Scientist: The target is a DUF2170 domain-containing protein: MSQTAWTVRTLKAALDDAPGRGADELTARVLEGAEPVLLVTMHWQGDLEIFVSVSDQQIAASTLLWPVDEQKDRHAFNEFLLKAQKLVPLSNFGISAVGERDYYELFGEISTTSPIEEILIELRTLAENAIDAASDLRASFVPAA
The starting binder is an antibody Fv: VH: QVQLQESGPGLVKPSETLSLTCTVSGFDVSGSYVHWVRQAPGKGLEWLGVIISSGSTIYNTPFTSRLTISVDTSKNQFSLKLSSVTAADTAVYYCARQRILALKHWGQGTLVTVSS VL: EIVLTQSPDFQSVTPKEKVTITCRASQSVGSFFHWYQQKPDQSPKLLIKHATTLDSGIPSRFSGSGSGTDFTLTINSLEAEDAATYYCQQSLSHPITFGQGTKLEIK

Co-folded model of the target and the binder:
């Protein structure tokens, strides 16, 4: 039983040609480096950028939200996110270091053998959830004591 | 634009199965949590259950033996079946889409009357 | 199951008055708590999410406060269109539960 696992480059090609996606829905390009990363720009969700990495068994998709150091009442807010994330479909909250700053992120992980249709669902859902998180949670959360 | 609309028969006989559909547009059905909530005439809101993105369902305890919630992605439809109905199941039935923990988008509701 | 108890069940109100509705949870729900407005013959409408955050398009005369077990919805200057039934709801654990409702009518 052999499954062809995605690489960043084969995933880009599959996203470019995916059946059922809108012609102008997204753009995908490879960012070269020590390990290549796919940058997916979701044009129907405000040009939101999703960084996609591929390892032997896992595709990880991540988008940055806002810096942790800008968040009021950080400890209460972080606990809220940890409790809430199971209720957000196909997405998880996390913190990722970017240079010398930590950022809140929204991310998802799927198998490298997943059909392209499932990868598209993940990308779309992650983008919608990220926009909603930024609008609903960033500026107006006032934690309980 | 997100829209949800419930439909089904307005009258169901006791002991039969109530069957409703929720037709949706403006969002990805497969990546969404959709809830069913009902309201008996003159009464409050009662949560029935949710279908989550994996297709798994969680039902309110009194309904676990009688309730089935499902999704048909090819038709953009969620479905509710409630078996062995009685007059106590007379209510307006709503479907609602969850966004970041809150029930943001609601259908118009459909009244189902259980009567001989 | 987390029981939400609203107070009052019914209130007759005068325009321009400040109105408060309370909701008490049988156990702490943190900020996993929301308010809905339901006008006659309409579906519920999300009003306040996460205890204190107004949903998009909701007038600023509405505000929510509280955390844990005790929550308050305030309408600072009531308008005639605010005549409705108001429901609280917790989202901490399944089953999701609603309060019994508070009906506001205009005097």
């Amino acid at each position: 039983m052999s499954q062809t696992a995605w690489t960043v480059r084969t995933l880009k090609a599959a996203l470019d040609d995916a059946p059922g996606r809108g012609a102008d829905e997204l753009t995908a390009r490879v960012l070269e480096g020590a390990e290549p990363v796919l940058l997916v720009t979701m044009h129907w969700q405000g040009d939101l950028e999703i960084f996609v990495s591929v390892s032997d068994q896992q595709i990880a998709a991540s988008t940055l939200l806002w810096p942790v150091d800008e968040q009021k009442d950080r400890h209460a807010f972080n606990e809220f996110l940890l409790k809430a994330q199971k209720l957000v479909p196909l997405s998880n909250f996390g913190i990722s270091a970017v240079g010398e700053r930590d950022y809140y992120e929204l991310f998802g992980e799927i198998s490298t053998t997943s059909p392209i249709e499932e990868i598209l669902i993940e990308l779309r859902t992650l983008a919608e959830n990220a926009i909603d998180a930024a609008s609903d949670l960033r500026a107006s959360f006032v934690p309980a004591a | 634009q997100v829209q949800l609309q419930e439909s089904g028969p307005g009258l169901v006989k006791p002991s039969e199965t109530l069957s409703l559909t929720c037709t949706v547009s403006g969002f990805d059905v497969s990546g969404s949590y959709v809830h069913w909530v009902r309201q008996a005439p003159g009464k409050g809101l009662e949560w029935l259950g949710v279908i989550i993105s994996s297709g798994s369902t969680i039902y309110n305890t009194p309904f676990t033996s009688r309730l089935t919630i499902s999704v048909d992605t090819s038709k953009n439809q969620f479905s509710l079946k409630l078996s062995s109905v009685t007059a106590a199941d007379t209510a307006v039935y709503y479907c609602a889409r969850q966004r970041i923990l809150a029930l943001k988008h609601w259908g118009q509701g459909t009244l189902v009357t259980v009567s001989s | 199951e987390i029981v939400l108890t609203q107070s009052p069940d019914f209130q007759s109100v005068t325009p321009k008055e400040k109105v408060t509705i309370t909701c008490r949870a049988s156990q702490s729900v943190g900020s996993f708590f929301h308010w809905y407005q339901q006008k006659p013959d309409q579906s519920p409408k999300l009003l306040i999410k996460h205890a204190t955050t107004l949903d998009s398009g909701i007038p600023s005369r509405f505000s929510g406060s509280g955390s844990g077990t005790d929550f308050t919805l305030t309408i600072n200057s009531l308008e005639a269109e605010d005549a409705a039934t108001y429901y609280c709801q917790q989202s901490l654990s399944h089953p999701i539960t609603f309060g019994q409702g508070t009906k506001l009518e205009i005097k």
Where do they meet?

Colleague: At a largely helical site, where target residues Phe80, Leu87, Val88, Leu137 and Phe141 offer hydrophobic surface and Glu128, Asp132 and Asp136 offer negative charge. Numbering runs sequentially along each chain, not by an antibody scheme. All structures and changes in binding here are computed, not measured.

Scientist: Light Ser31, in CDR-L1, has no steady target contact. Is the effect of p.Ser31Lys on affinity positive, negative or null?

Colleague: Strongly positive, by prediction. Lysine hydrogen-bonds to the backbone of target Ser140 and rests against Phe141, probably spanning a gap that serine cannot. This mutant becomes the working design.

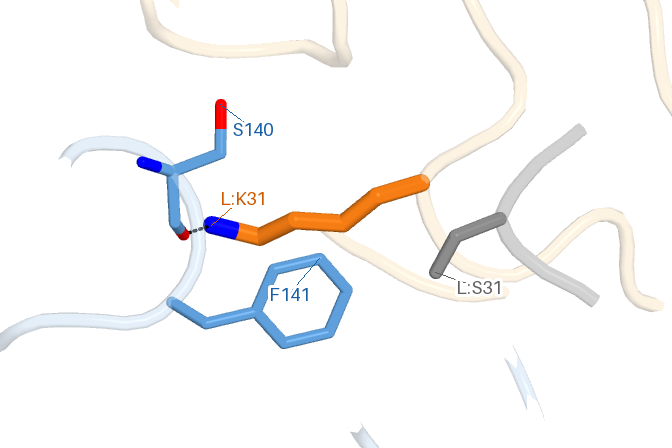
Light p.Ser31Lys, with the old side chain gray, the new one orange, and target Ser140 and Phe141 blue. Each close-up shows one of several predicted models, with close polar atoms joined by dashes; the discussion ignores those that don't recur across predictions.

Scientist: Heavy Tyr33, in CDR-H1, hydrogen-bonds to the backbone of target Lys86 and touches Leu87 and Pro89. Is it true that p.Tyr33Ile binds more poorly than the working design?

Colleague: Yes, predicted binding falls. Isoleucine keeps the nonpolar contacts, but its side chain cannot hydrogen-bond, which may explain the drop. Heavy Ser53 also loses target Leu90.

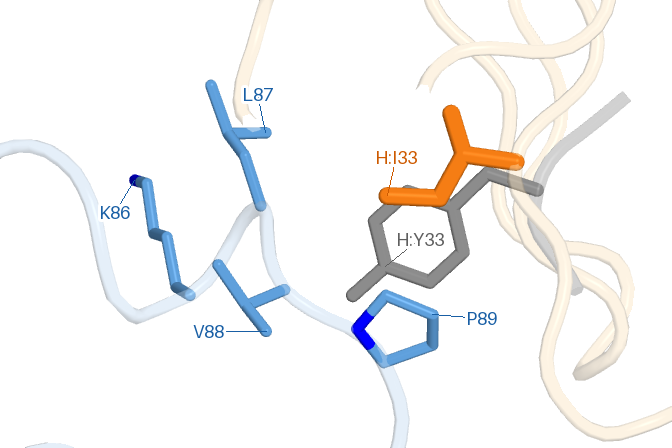
Heavy p.Tyr33Ile beside target Lys86, Leu87 and Pro89.

Scientist: Heavy Arg99, in CDR-H3, forms salt bridges with target Glu128 and Asp132, and hydrogen-bonds to Asn129 and the Glu128 backbone. True or false: p.Arg99Pro weakens binding.

Colleague: True, the predicted loss is large. No reliable bound arrangement emerges. Proline removes the charge facing those acids and may also distort the loop.

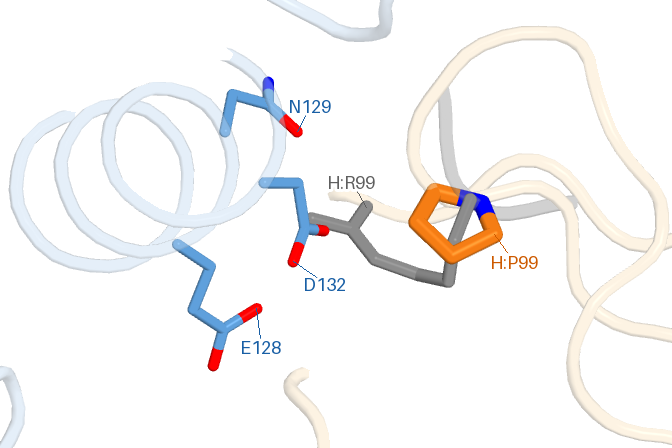
Heavy p.Arg99Pro with target Glu128, Asn129 and Asp132.

Scientist: Back at heavy Tyr33, which meets target Lys86, Leu87 and Pro89, does p.Tyr33Asn raise affinity, lower it or neither?

Colleague: It raises predicted affinity and joins the working design. Asparagine hydrogen-bonds to the backbone of target Leu87 and still touches Pro89. Light Phe32 gains target Leu87, and light Thr53 bonds to the backbone of target Asp136. Given isoleucine's result, a polar group able to reach backbone seems more useful here than bulk.

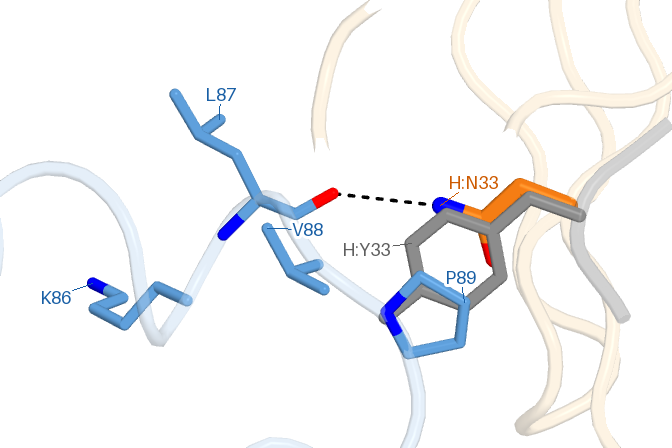
Heavy p.Tyr33Asn beside target Lys86, Leu87 and Pro89.

Scientist: Light Phe32, in CDR-L1, now lies against target Phe80, Lys83, Ala84 and Leu87. Does the p.Phe32Pro mutant bind more poorly?

Colleague: Yes, far more poorly in the prediction. Proline reaches only target Phe80, and heavy Ile100 loses target Val88. The broad aromatic ring likely covers this helical surface as proline cannot.

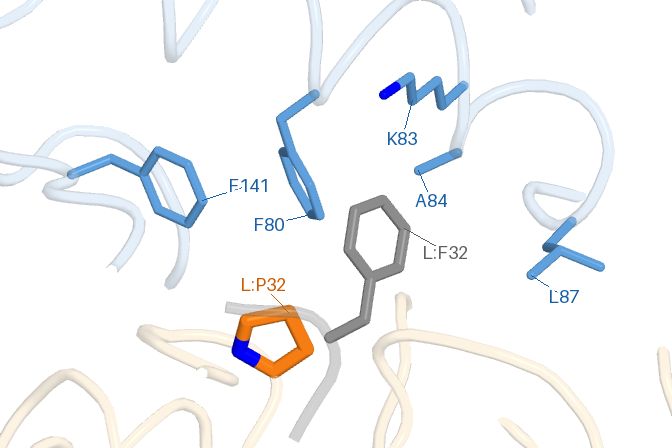
Light p.Phe32Pro with target Phe80, Lys83, Ala84 and Leu87.

Scientist: Light Lys31 touches target Phe80 and Phe141 and bonds to the Ser140 backbone. True or false: p.Lys31Arg makes a weaker binder.

Colleague: True, it is predicted to be weaker. Arginine keeps the charge and the same partners, so the contacts do not explain why.

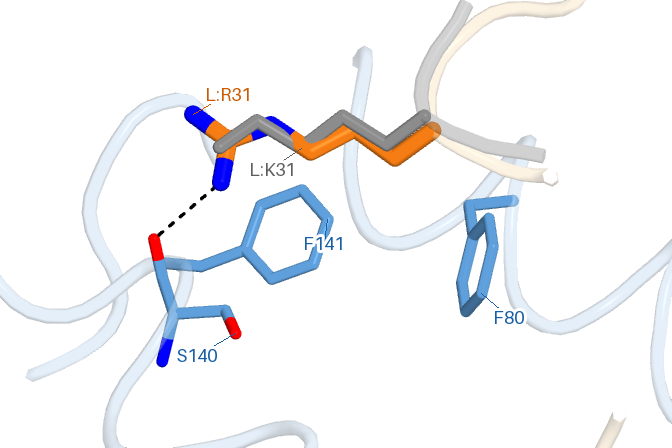
Light p.Lys31Arg with target Phe80, Ser140 and Phe141.

Scientist: Heavy Asp28, in CDR-H1, touches target Ile121. Is the effect of p.Asp28Glu positive, negative or null?

Colleague: Roughly null, as computed. Glutamate trades that contact for a salt bridge with target Arg124, perhaps an even exchange. The working design keeps aspartate.

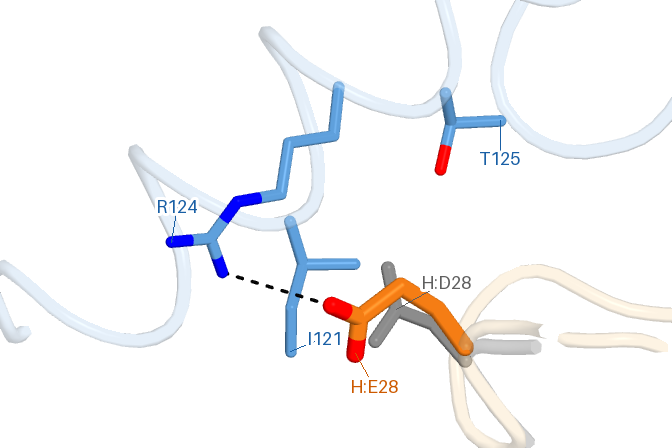
Heavy p.Asp28Glu near target Ile121, Arg124 and Thr125.

Scientist: Heavy Arg97, in CDR-H3, forms a salt bridge with target Glu128. Is it true that p.Arg97Gln binds less well?

Colleague: No, predicted binding is comparable, though arginine stays. Glutamine has no lasting target contact, and heavy Arg99 loses its bond to target Asn129. The bridge may be dispensable because heavy Arg99 also pairs with that glutamate.

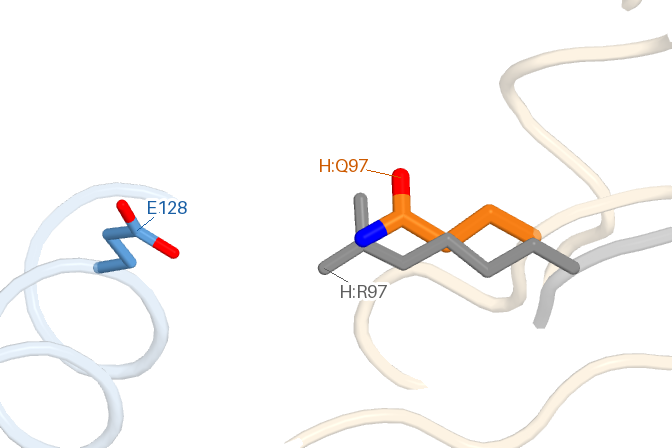
Heavy p.Arg97Gln with target Glu128.

Scientist: Heavy Ile100, in CDR-H3, sits against target Val88 and Asp132. True or false: p.Ile100Thr weakens binding.

Colleague: True, modelled binding weakens. Threonine keeps target Asp132 but loses Val88, probably being too small and polar for that spot. Target Pro89 passes from heavy Asn33 to heavy Ser53, and light Phe32 loses target Leu87.

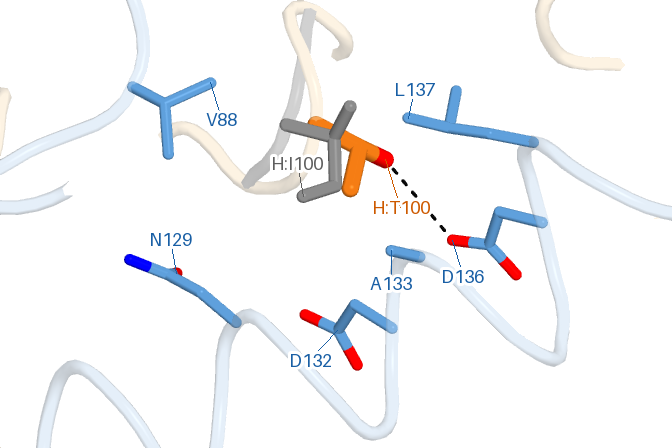
Heavy p.Ile100Thr among target Val88, Asp132 and Leu137.

Scientist: Heavy Arg99 engages target Glu128, Asn129 and Asp132. Which way, if any, does p.Arg99Tyr move affinity?

Colleague: Sharply down, by prediction, and the binder cannot be placed with confidence. Tyrosine offers size and a hydroxyl, but these apparently cannot replace a positive charge between acids.

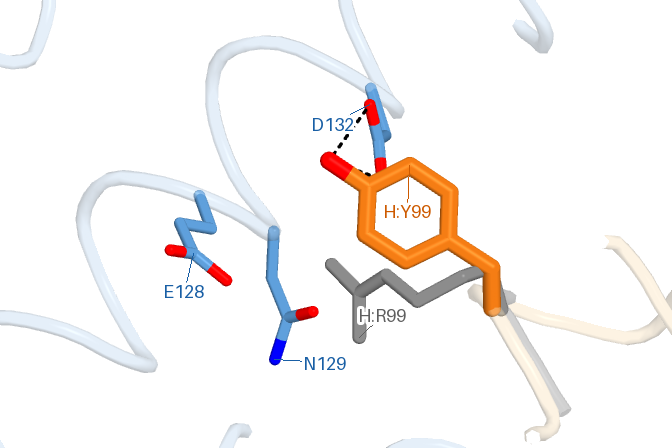
Heavy p.Arg99Tyr with target Glu128, Asn129 and Asp132.

Scientist: Light Lys49, a framework residue, lies against target Asp136 in a salt bridge. Would you expect p.Lys49His to bind more poorly?

Colleague: Yes, much weaker binding is predicted, with no trustworthy structure for the complex. Histidine is shorter and mostly uncharged at neutral pH, so it probably cannot sustain the bridge.

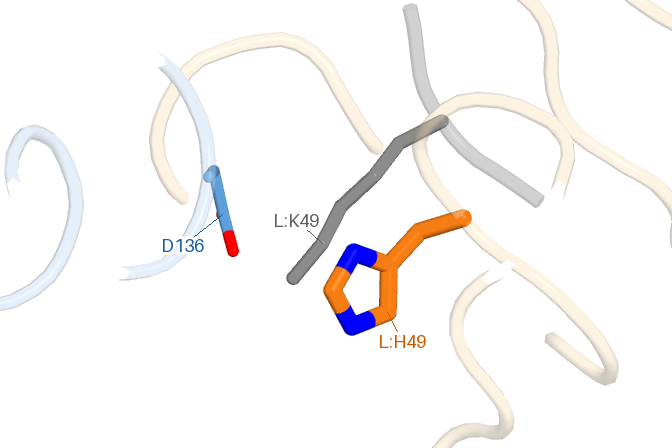
Light p.Lys49His with target Asp136.

Scientist: True or false: heavy p.Arg99Met, replacing the arginine paired with target Glu128 and Asp132, makes a weaker binder.

Colleague: True, far weaker in the prediction, and its contacts are uncertain. Methionine is long and flexible but neutral, which suggests that reach alone is not enough.

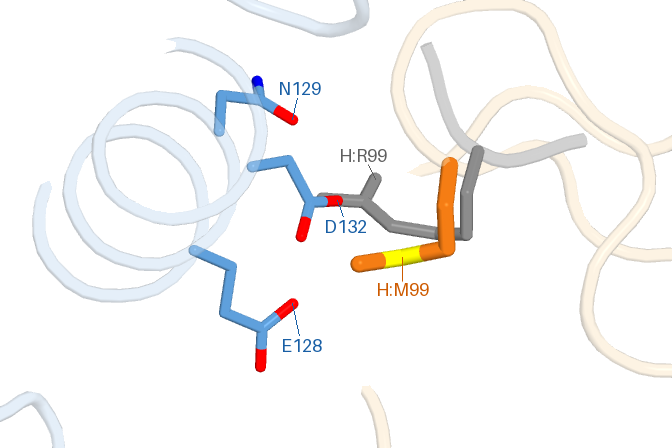
Heavy p.Arg99Met with target Glu128, Asn129 and Asp132.

Scientist: Light His50, in CDR-L2, touches target Asp136 and Leu137. Is p.His50Met positive, negative or null for affinity?

Colleague: Negative, as modelled. Methionine keeps target Leu137 and swaps Asp136 for Phe80. Light Phe32 loses target Leu87 and light Thr53 loses its backbone bond to target Asp136, so histidine may help seat its neighbors.

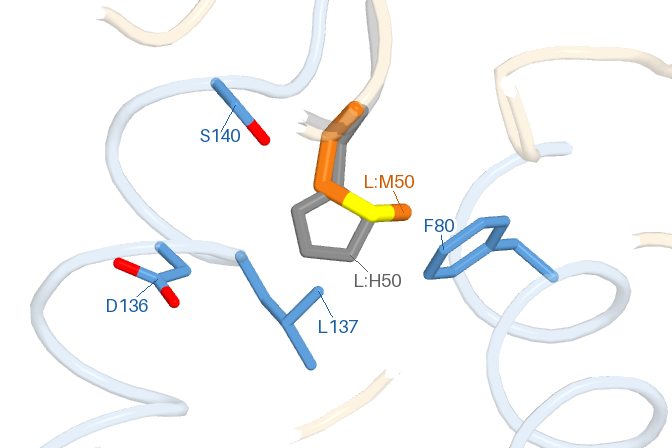
Light p.His50Met among target Phe80, Asp136 and Leu137.

Scientist: Light Lys31 has its bond to the target Ser140 backbone and its contacts with Phe80 and Phe141. Does p.Lys31Met bind more poorly than the working design?

Colleague: Yes, predicted binding drops steeply. Methionine touches the same residues without the hydrogen bond, while heavy Ile100 loses target Val88 and light Phe32 loses target Leu87. A charged, hydrogen-bonding tip probably matters, consistent with arginine costing less.

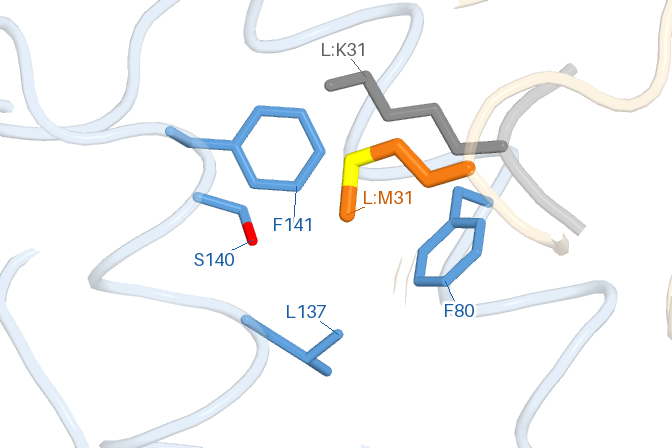
Light p.Lys31Met with target Phe80, Ser140 and Phe141.

Scientist: Take heavy Arg99, with its links to target Glu128, Asn129 and Asp132. True or false: p.Arg99Ser weakens binding.

Colleague: True, although the predicted loss is smaller than with proline, tyrosine or methionine. Serine hydrogen-bonds to target Asp132, which may partly offset the missing salt bridges.

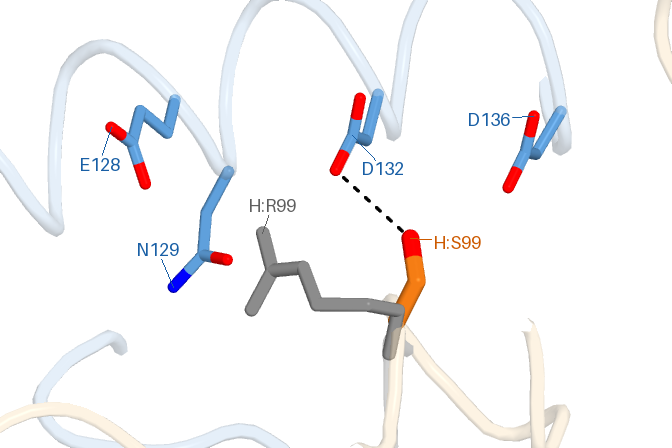
Heavy p.Arg99Ser with target Glu128, Asn129, Asp132 and Asp136.

Scientist: Heavy Ile100 contacts target Val88 and Asp132. Is the effect of p.Ile100Leu positive, negative or null?

Colleague: Positive, by prediction, so the mutation enters the working design. Leucine keeps those contacts and adds target Leu137, though heavy Arg99 loses its bond to target Asn129. Branching farther from the backbone may fit the same hydrophobic volume more snugly.

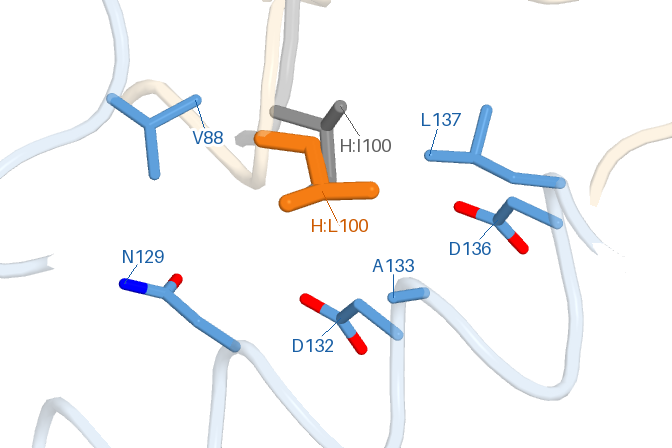
Heavy p.Ile100Leu among target Val88, Asp132 and Leu137.

Scientist: Which design comes out best overall?

Colleague: The one combining light p.Ser31Lys with heavy p.Tyr33Asn/p.Ile100Leu. It is predicted to bind far better than the start, with a confidently modelled interface.
Its sequence is: VH: QVQLQESGPGLVKPSETLSLTCTVSGFDVSGSNVHWVRQAPGKGLEWLGVIISSGSTIYNTPFTSRLTISVDTSKNQFSLKLSSVTAADTAVYYCARQRLLALKHWGQGTLVTVSS VL: EIVLTQSPDFQSVTPKEKVTITCRASQSVGKFFHWYQQKPDQSPKLLIKHATTLDSGIPSRFSGSGSGTDFTLTINSLEAEDAATYYCQQSLSHPITFGQGTKLEIK

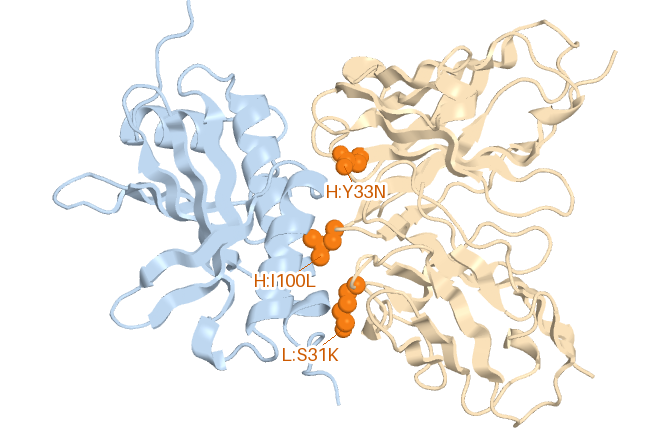
The final complex, with the target pale blue, the binder pale orange and the changed side chains as orange spheres.

Scientist: What does this target want from a binder?

Colleague: The predictions favor positive charges facing its acids: arginine at heavy 99 for target Glu128 and Asp132, and lysine at light 49 for target Asp136. They also favor covering its hydrophobic surface, with phenylalanine at light 32 over target Phe80 and Leu87, leucine at heavy 100 between target Val88 and Leu137, and histidine at light 50 beside target Leu137.

Lysine is preferred at light 31, where it reaches the target backbone. So is asparagine at heavy 33, although its hydrogen bond is absent from the final model, leaving that explanation tentative. Heavy Gln98 and Leu101 also contact the target but are untested, while heavy 28 and 97 tolerate the mutations tried.

The predictions argue against neutral residues at heavy 99 or light 49, proline at light 32, a small polar residue at heavy 100, and purely hydrophobic replacements at heavy 33, light 31 or light 50. Even similar side chains need checking, since arginine for lysine at light 31 lowers predicted affinity, while leucine for isoleucine at heavy 100 raises it.